# Substitutions in an antibody Fv against a four-helix bundle copper-binding protein

The starting design is an antibody Fv that sits across a loop and neighbouring acidic helices of a four-helix bundle copper-binding protein from Verrucomicrobiota. All structures and binding changes here are computed rather than measured.

Target: MQAQHISAQQHVGVAKSAAEISKRTQNLAQVYSTLQFLERCVSACEVLADELGPETYTHPLHEHINECIVASENLSGAMVRESRFSIHYAEVCIAACANLADECVHAEAVTALRCAELCGDAIDMIRDDFAIASSN

Starting design: VH: EVQLVQSGAEVKKPGESLKISCKGSGYDFTEALVAWVRQMPGKGLEWMGMIRPRFDSTRYSPSFQGQVTISADKSITTAYLQWSSLKASDTAMYYCARGNLESDTSLAYWGQGTLVTVSS VL: DIVMTQTPLSSPVTLGQPASISCRSSQSLLYSKGDYYLSWLQQRPGQPPRLLIYKATNRASGVPDRFSGSGAGTDFTLKISRVEAEDVGVYYCMQYYDSIRTFGGGTKVEIK

Structure prediction before any mutation:
Amino acid sequence: MQAQHISAQQHVGVAKSAAEISKRTQNLAQVYSTLQFLERCVSACEVLADELGPETYTHPLHEHINECIVASENLSGAMVRESRFSIHYAEVCIAACANLADECVHAEAVTALRCAELCGDAIDMIRDDFAIASSN
Amino acid sequence: EVQLVQSGAEVKKPGESLKISCKGSGYDFTEALVAWVRQMPGKGLEWMGMIRPRFDSTRYSPSFQGQVTISADKSITTAYLQWSSLKASDTAMYYCARGNLESDTSLAYWGQGTLVTVSS
Amino acid sequence: DIVMTQTPLSSPVTLGQPASISCRSSQSLLYSKGDYYLSWLQQRPGQPPRLLIYKATNRASGVPDRFSGSGAGTDFTLKISRVEAEDVGVYYCMQYYDSIRTFGGGTKVEIK
């Protein structure tokens, strides 16, 4: 039994170290899950962009796709680096995914619907990871 | 067989509320957009807006934003068009129509129409 | 909003002769897989609209082969190779490239 009184600042070595390792392992699992969803979201965005082709470059959907890809990649990078600015990247990514999903759900293309579903899943995962409340 | 069956004709007074329906059958209700289209007497077609029931997501033409509410009840495969306060200028034929995801086609199937007459 | 302009407004046609209806969009309707998201609808007197052509060139099920759609970019045409009495009505183009769909003003086809 290793139950010892450990102050939060000076004697957190064992208990803090054990609690920190458990919390860090839990955080890493959450980060991994979110990174996997962001990768799937980027992949779906790329499939939709390929179907649209370059001739539709001025369509608002292309802009939303590009913003979502960039925001997703930026958030992924920030999470891997453990950037103190990760929450700001998360907020931008949520907005980009929401804008893309909103445009996709009104299209008649099946690939747009898949993209919308994955964007929604990514938003939910990001909000959970960063404890960001739904904005209505 | 795909069918869209709309509620019957309505005669109303200005200021009254109204909710008309479009019941879909013969397909998975969540697969396609359901749109509402207005045709004023002697005039052309106007796209009012739509709902995708899977996401409960709506989009309105700017001319109709804030003027009507589009909704759906998936449990009875029915879409709705609703006014909180009718105007005489709302007198028109109203159609529902749905897309076809297999062919990436909007407004592929049409209801029979609901005539709404608003007069004092 | 994408503006759809149809010409002519009225097309009186001798029975058995061809008819041609033009539709112009304010921007390209090329969407996915090289398809133009442009439909043609027919509305016979007293009836709801009916889909004739989707993705600019594809006939809907049950539509006679005398109806054909063509065009690209911003310019589209519906042709009726030999007009029959049952073809009387108003024809609309409609774009679904944008989430806000829009109709052309309509073209009335009638037998003279």

Numbering runs sequentially along each chain. Binder residues are marked VH or VL, and unmarked residues are the target's. VH R59 forms salt bridges with D102 and E103, VH R54 with E117, and VL R101 with E108. VH F55 rests against V105 and L113. Each variant is built on the best design so far, the parent.

## VH T58S and VH D104E

Q: The VH T58 backbone hydrogen-bonds to H106, and VH D104 lies against E108 and A109. What do these substitutions do?

A: They are predicted to improve binding and are kept. VH S58 only grazes H106, while VH E104 adds a hydrogen bond to the V110 backbone, perhaps through its longer reach.

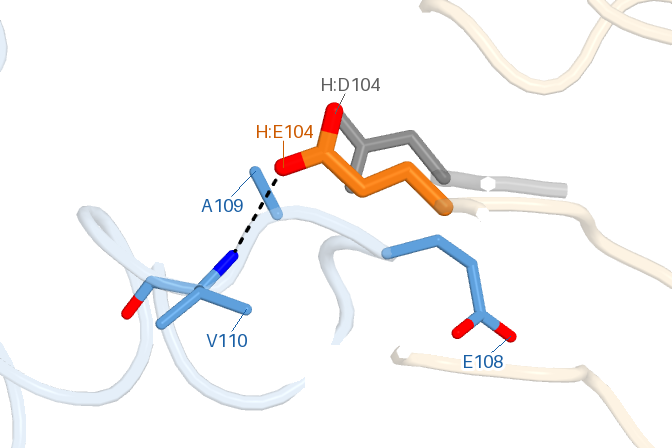
VH D104E beside E108, A109 and V110, with the old side chain gray, the new orange and the target blue. In every panel, a dashed line is a polar contact in that particular model; a bond that most other predictions lack is treated as absent in the text.

## VH E31R, VH R52Y and VH N100D

Q: VH E31 has no steady contact, and VH N100 grazes E108. VH R52 touches L113, pairs with E108 and hydrogen-bonds to the V105 and A107 backbones. What if all three change?

A: The trio is predicted to improve binding, giving a new parent. VH R31 forms a salt bridge with E117, VH Y52 hydrogen-bonds to it, and VH D100 still grazes E108. Trading negative for positive charge near E117 plausibly helps, though no substitution is isolated.

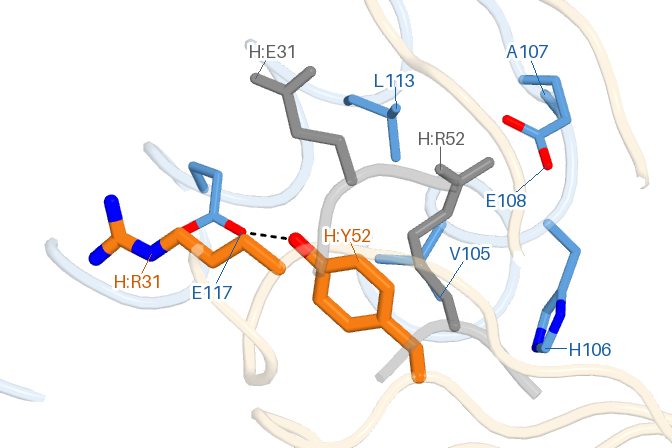
VH R52Y and VH E31R near V105, L113 and E117.

## VH R54K, VH G99N and VH E104D

Q: VH R54 pairs with E117 and D121, VH G99 grazes E108, and VH E104 contacts E108 through V110. How does this variant fare?

A: Predicted binding is about unchanged, so the parent stays. VH K54 keeps only E117, VH N99 hydrogen-bonds to E108, and VH D104 retains the V110 bond, which evidently does not require glutamate's length. Gains may offset losses.

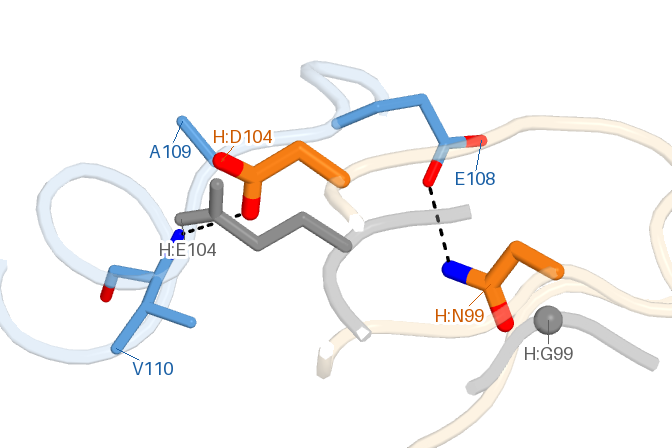
VH E104D and VH G99N beside E108, A109 and V110.

## VL Y31M and VL R101Y

Q: VL Y31 rests on L52 and A109, while VL R101 holds E108 and the H106 backbone. What follows their replacement?

A: This is predicted to impair binding. VL M31 makes no lasting contact, and VL Y101 hydrogen-bonds to E108 without a complementary charge. Either loss could matter.

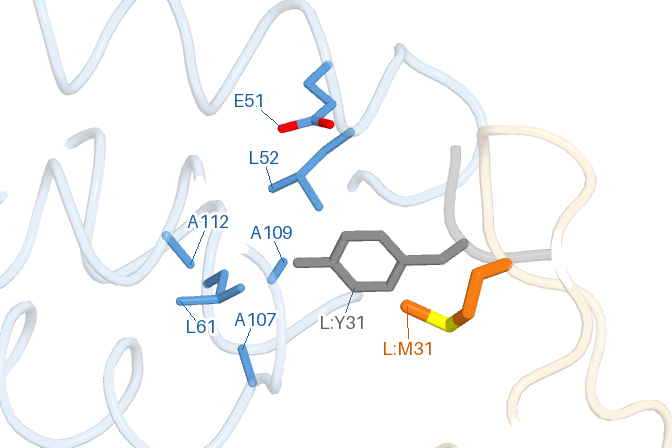
VL Y31M near L52 and A109.

## VH R31N and VH E104L

Q: VH R31 pairs with E117, and VH E104 bonds to the V110 backbone. What if both become neutral?

A: The pair is predicted to impair binding greatly. VH N31 loses contact, VH L104 merely leans on V110, and VH Y52 and VH R54 lose their bonds to E117. That dismantled polar network is a likely cause.

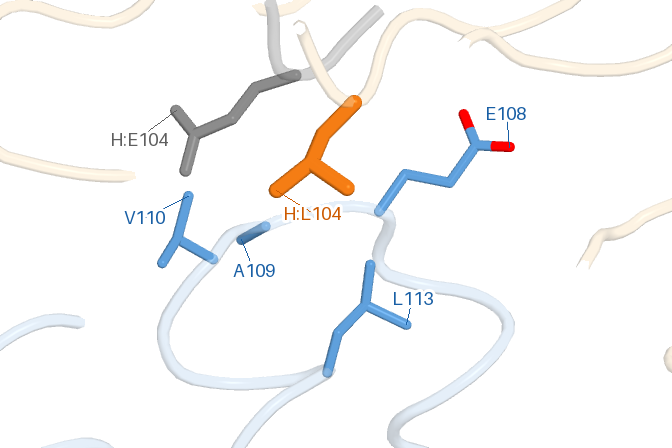
VH E104L beside E108, A109 and V110.

## VH E104K and VL S32R

Q: VH E104 lies along E108 through V110, and VL S32 touches E51. What does positive charge do here?

A: These substitutions are predicted to impair binding. VL R32 gains no salt bridge, and VH K104 loses the V110 hydrogen bond, probably because lysine cannot accept one from a backbone amide.

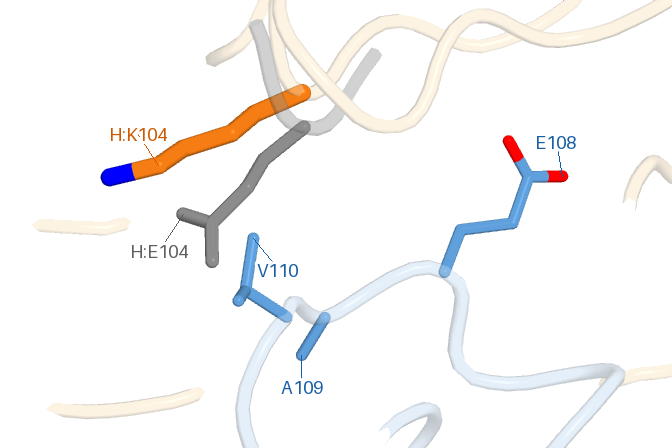
VH E104K beside E108, A109 and V110.

## VH R54A and VL S32Y

Q: VH R54 bridges E117 and D121, and VL S32 sits against E51. What if one shrinks and the other grows?

A: The combination is predicted to impair binding severely, and no reliable complex emerges. Lost salt bridges or crowding by tyrosine could be responsible.

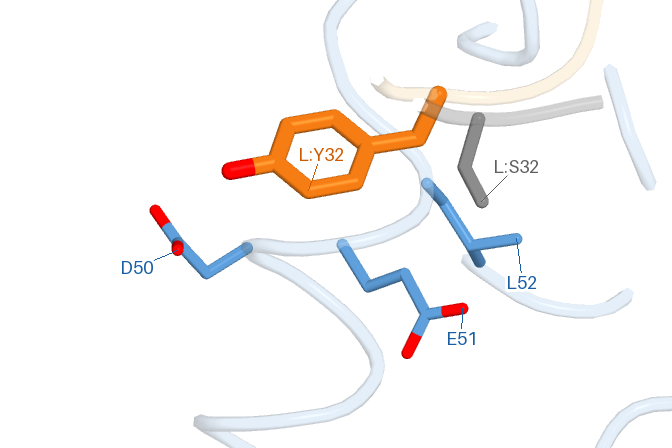
VL S32Y near D50, E51 and L52, laid onto the parent's pose.

## VL Y96V and VL Y97N

Q: VL Y96 contacts E108, while VL Y97 brushes T56 and H59. What comes of removing both rings?

A: Doing so is predicted to improve binding, and this variant becomes the parent. VL V96 still touches E108, and VL N97 has no steady partner. These local contacts do not explain the gain, although VH R54 now also reaches G120 and D124.

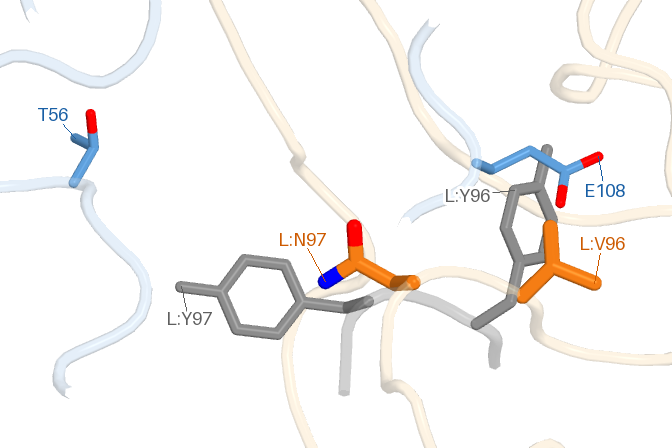
VL Y96V and VL Y97N near T56 and E108.

## VH R31E, VH Y52R and VH E104D

Q: VH R31 pairs with E117 and D121, VH Y52 contacts V105 and E117, and VH E104 bonds to V110. What if they revert?

A: Reversion is predicted to impair binding sharply, leaving the Fv's placement uncertain. VH E31 may be repelled by the acids that arginine attracted.

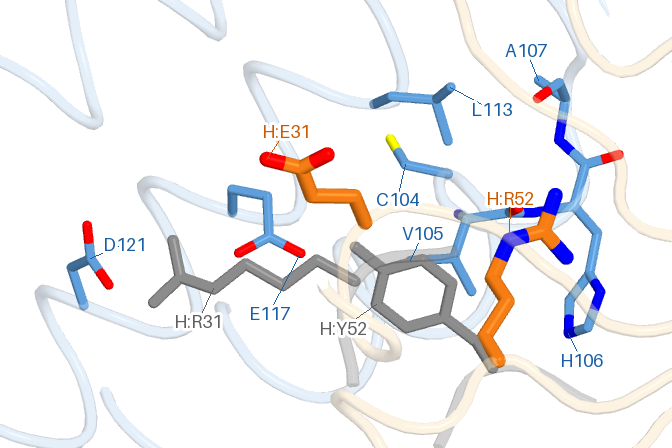
VH Y52R and VH R31E near V105, E117 and D121, laid onto the parent's pose.

## VH R31E, VH Y52R and VL V96Y

Q: VH R31 and VH Y52 share E117, and VL V96 touches E108. How does restoring these starting residues turn out?

A: It is predicted to impair binding greatly, with no dependable pose. The two substitutions shared with the previous variant are the likeliest cause.

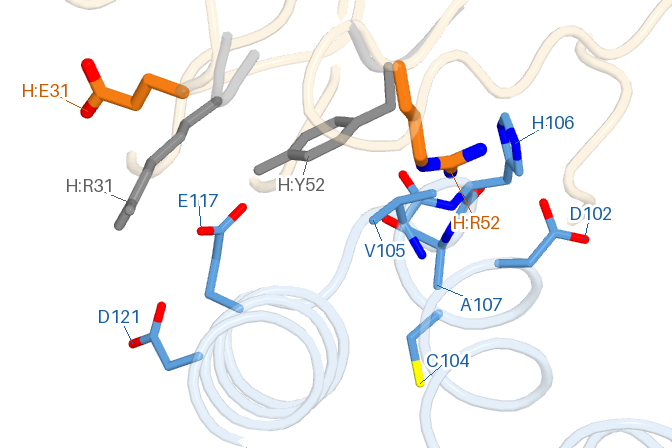
VH Y52R and VH R31E near H106, E117 and D121, laid onto the parent's pose.

## VH R31E, VH R54V and VH S58T

Q: VH R31 and VH R54 together engage E117, D121 and D124, while VH S58 grazes H106. What is the effect?

A: These changes are predicted to impair binding severely. The complex cannot be modelled with confidence, plausibly because the acidic patch loses both positive partners.

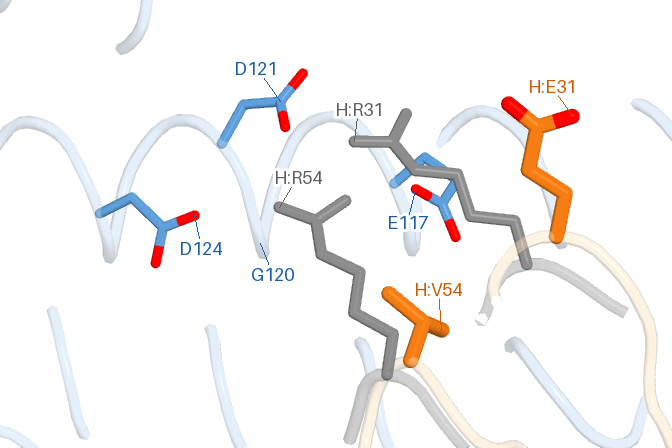
VH R54V and VH R31E near E117, D121 and D124, laid onto the parent's pose.

## VH R54K, VH F55S and VL R101K

Q: VH R54 holds the acidic patch, VH F55 covers A101, V105, A116 and G120, and VL R101 pairs with E108. What do two lysines and a serine do?

A: They are predicted to impair binding greatly, and the contacts become uncertain. Charge is preserved, so lost aromatic packing or arginine geometry may be responsible.

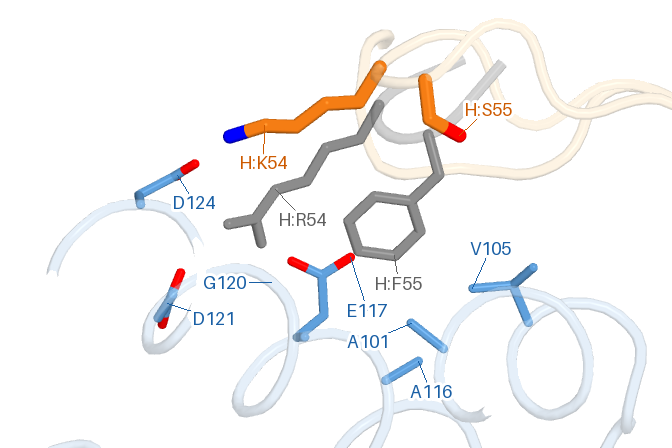
VH R54K and VH F55S near V105, E117 and G120, laid onto the parent's pose.

## VH Y52R and VH R54K

Q: VH Y52 rests on V105 and, like VH R54, bonds to E117. What happens when both change?

A: This is predicted to impair binding sharply, with no trustworthy placement. Since VH R54K appeared earlier in a neutral variant, suspicion leans toward VH Y52R, though the backgrounds differ.

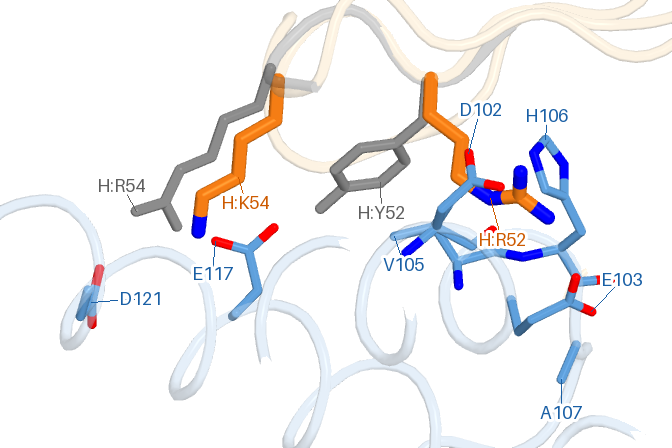
VH R54K and VH Y52R near V105, E117 and D121, laid onto the parent's pose.

## VH F55N and VH S57G

Q: VH F55 covers the nonpolar patch around V105, and VH S57 hydrogen-bonds to D102 and H106. How do smaller residues fare?

A: They are predicted to impair binding severely. No pose is convincing, but asparagine probably suits that patch poorly, and glycine has no hydroxyl to offer.

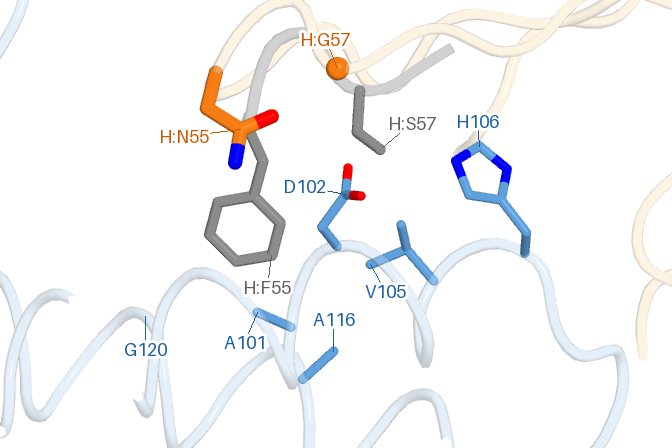
VH F55N and VH S57G near D102, V105 and H106, laid onto the parent's pose.

## VH R54K and VH S106K

Q: VH R54 pairs with three acids, and the VH S106 backbone bonds to E108. What if both become lysine?

A: The pair is predicted to impair binding greatly. VH K54 only brushes E117 and D121, while VH K106 touches E108 and bonds to the A107 backbone. Lysine may span the acids less well than arginine, but given its earlier tolerance, the bulk of VH K106 may contribute.

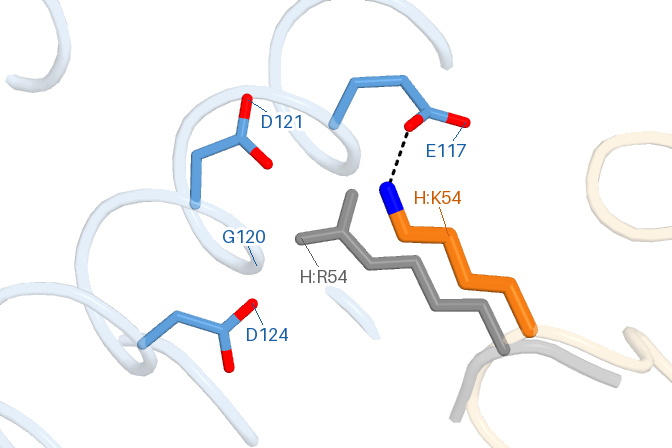
VH R54K beside E117, G120, D121 and D124.

## VH L101N, VL Y31F and VL Y37P

Q: VH L101 touches L113; VL Y31 touches E51, L52 and A109; VL Y37 touches E108 and A109. What results from changing them?

A: The set is predicted to impair binding. VH N101 keeps L113, VL F31 contacts L52, L61 and A107, and VL P37 loses contact. Proline may both remove packing and distort its loop.

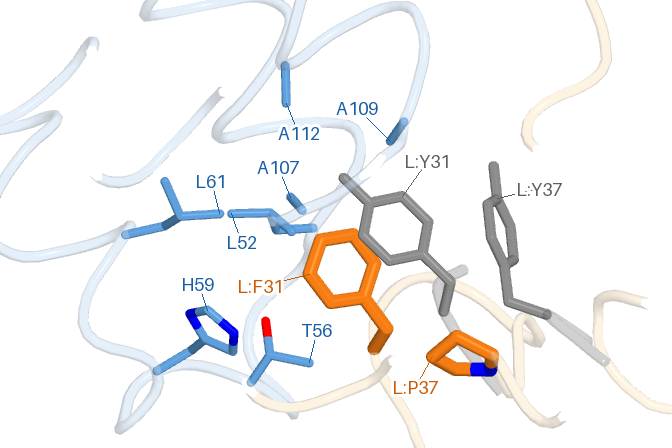
VL Y31F and VL Y37P near L52, L61, A107 and A109.

## What the predictions favor

The best design carries VH E31R, R52Y, T58S, N100D and D104E with VL Y96V and Y97N. Together these are predicted to improve binding greatly over the start, with moderate confidence in the modelled interface.

Final design: VH: EVQLVQSGAEVKKPGESLKISCKGSGYDFTRALVAWVRQMPGKGLEWMGMIYPRFDSSRYSPSFQGQVTISADKSITTAYLQWSSLKASDTAMYYCARGDLESETSLAYWGQGTLVTVSS VL: DIVMTQTPLSSPVTLGQPASISCRSSQSLLYSKGDYYLSWLQQRPGQPPRLLIYKATNRASGVPDRFSGSGAGTDFTLKISRVEAEDVGVYYCMQVNDSIRTFGGGTKVEIK

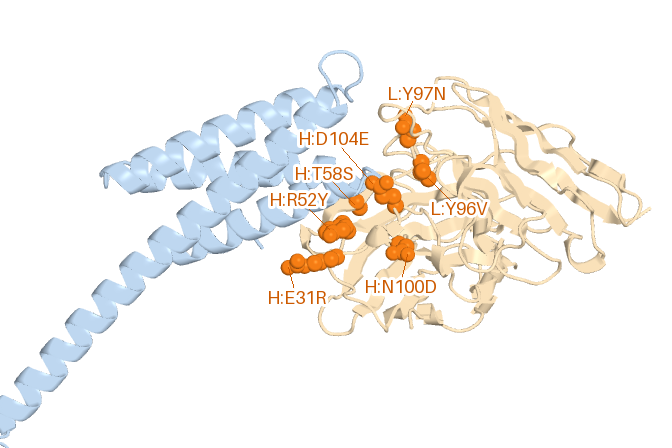
The final complex, with the target pale blue, the binder pale orange and side chains changed from the start as orange spheres.

The predictions favor arginines at VH 31 and VH 54 facing the E117, D121 and D124 patch, with aromatic VH Y52 and VH F55 over V105. VH S57 and VH R59 supply polar partners around D102 and H106. Along the target's loop, they favor VL R101 against E108, tyrosines at VL 31 and VL 37, and an acidic hydrogen-bond acceptor at VH 104. Smaller residues suffice at VL 96 and VL 97.

They disfavor stripping positive charge from opposite the acidic patch, replacing the central aromatics, or adding positive charge indiscriminately. Because substitutions always come in groups here, each single-position preference remains an inference.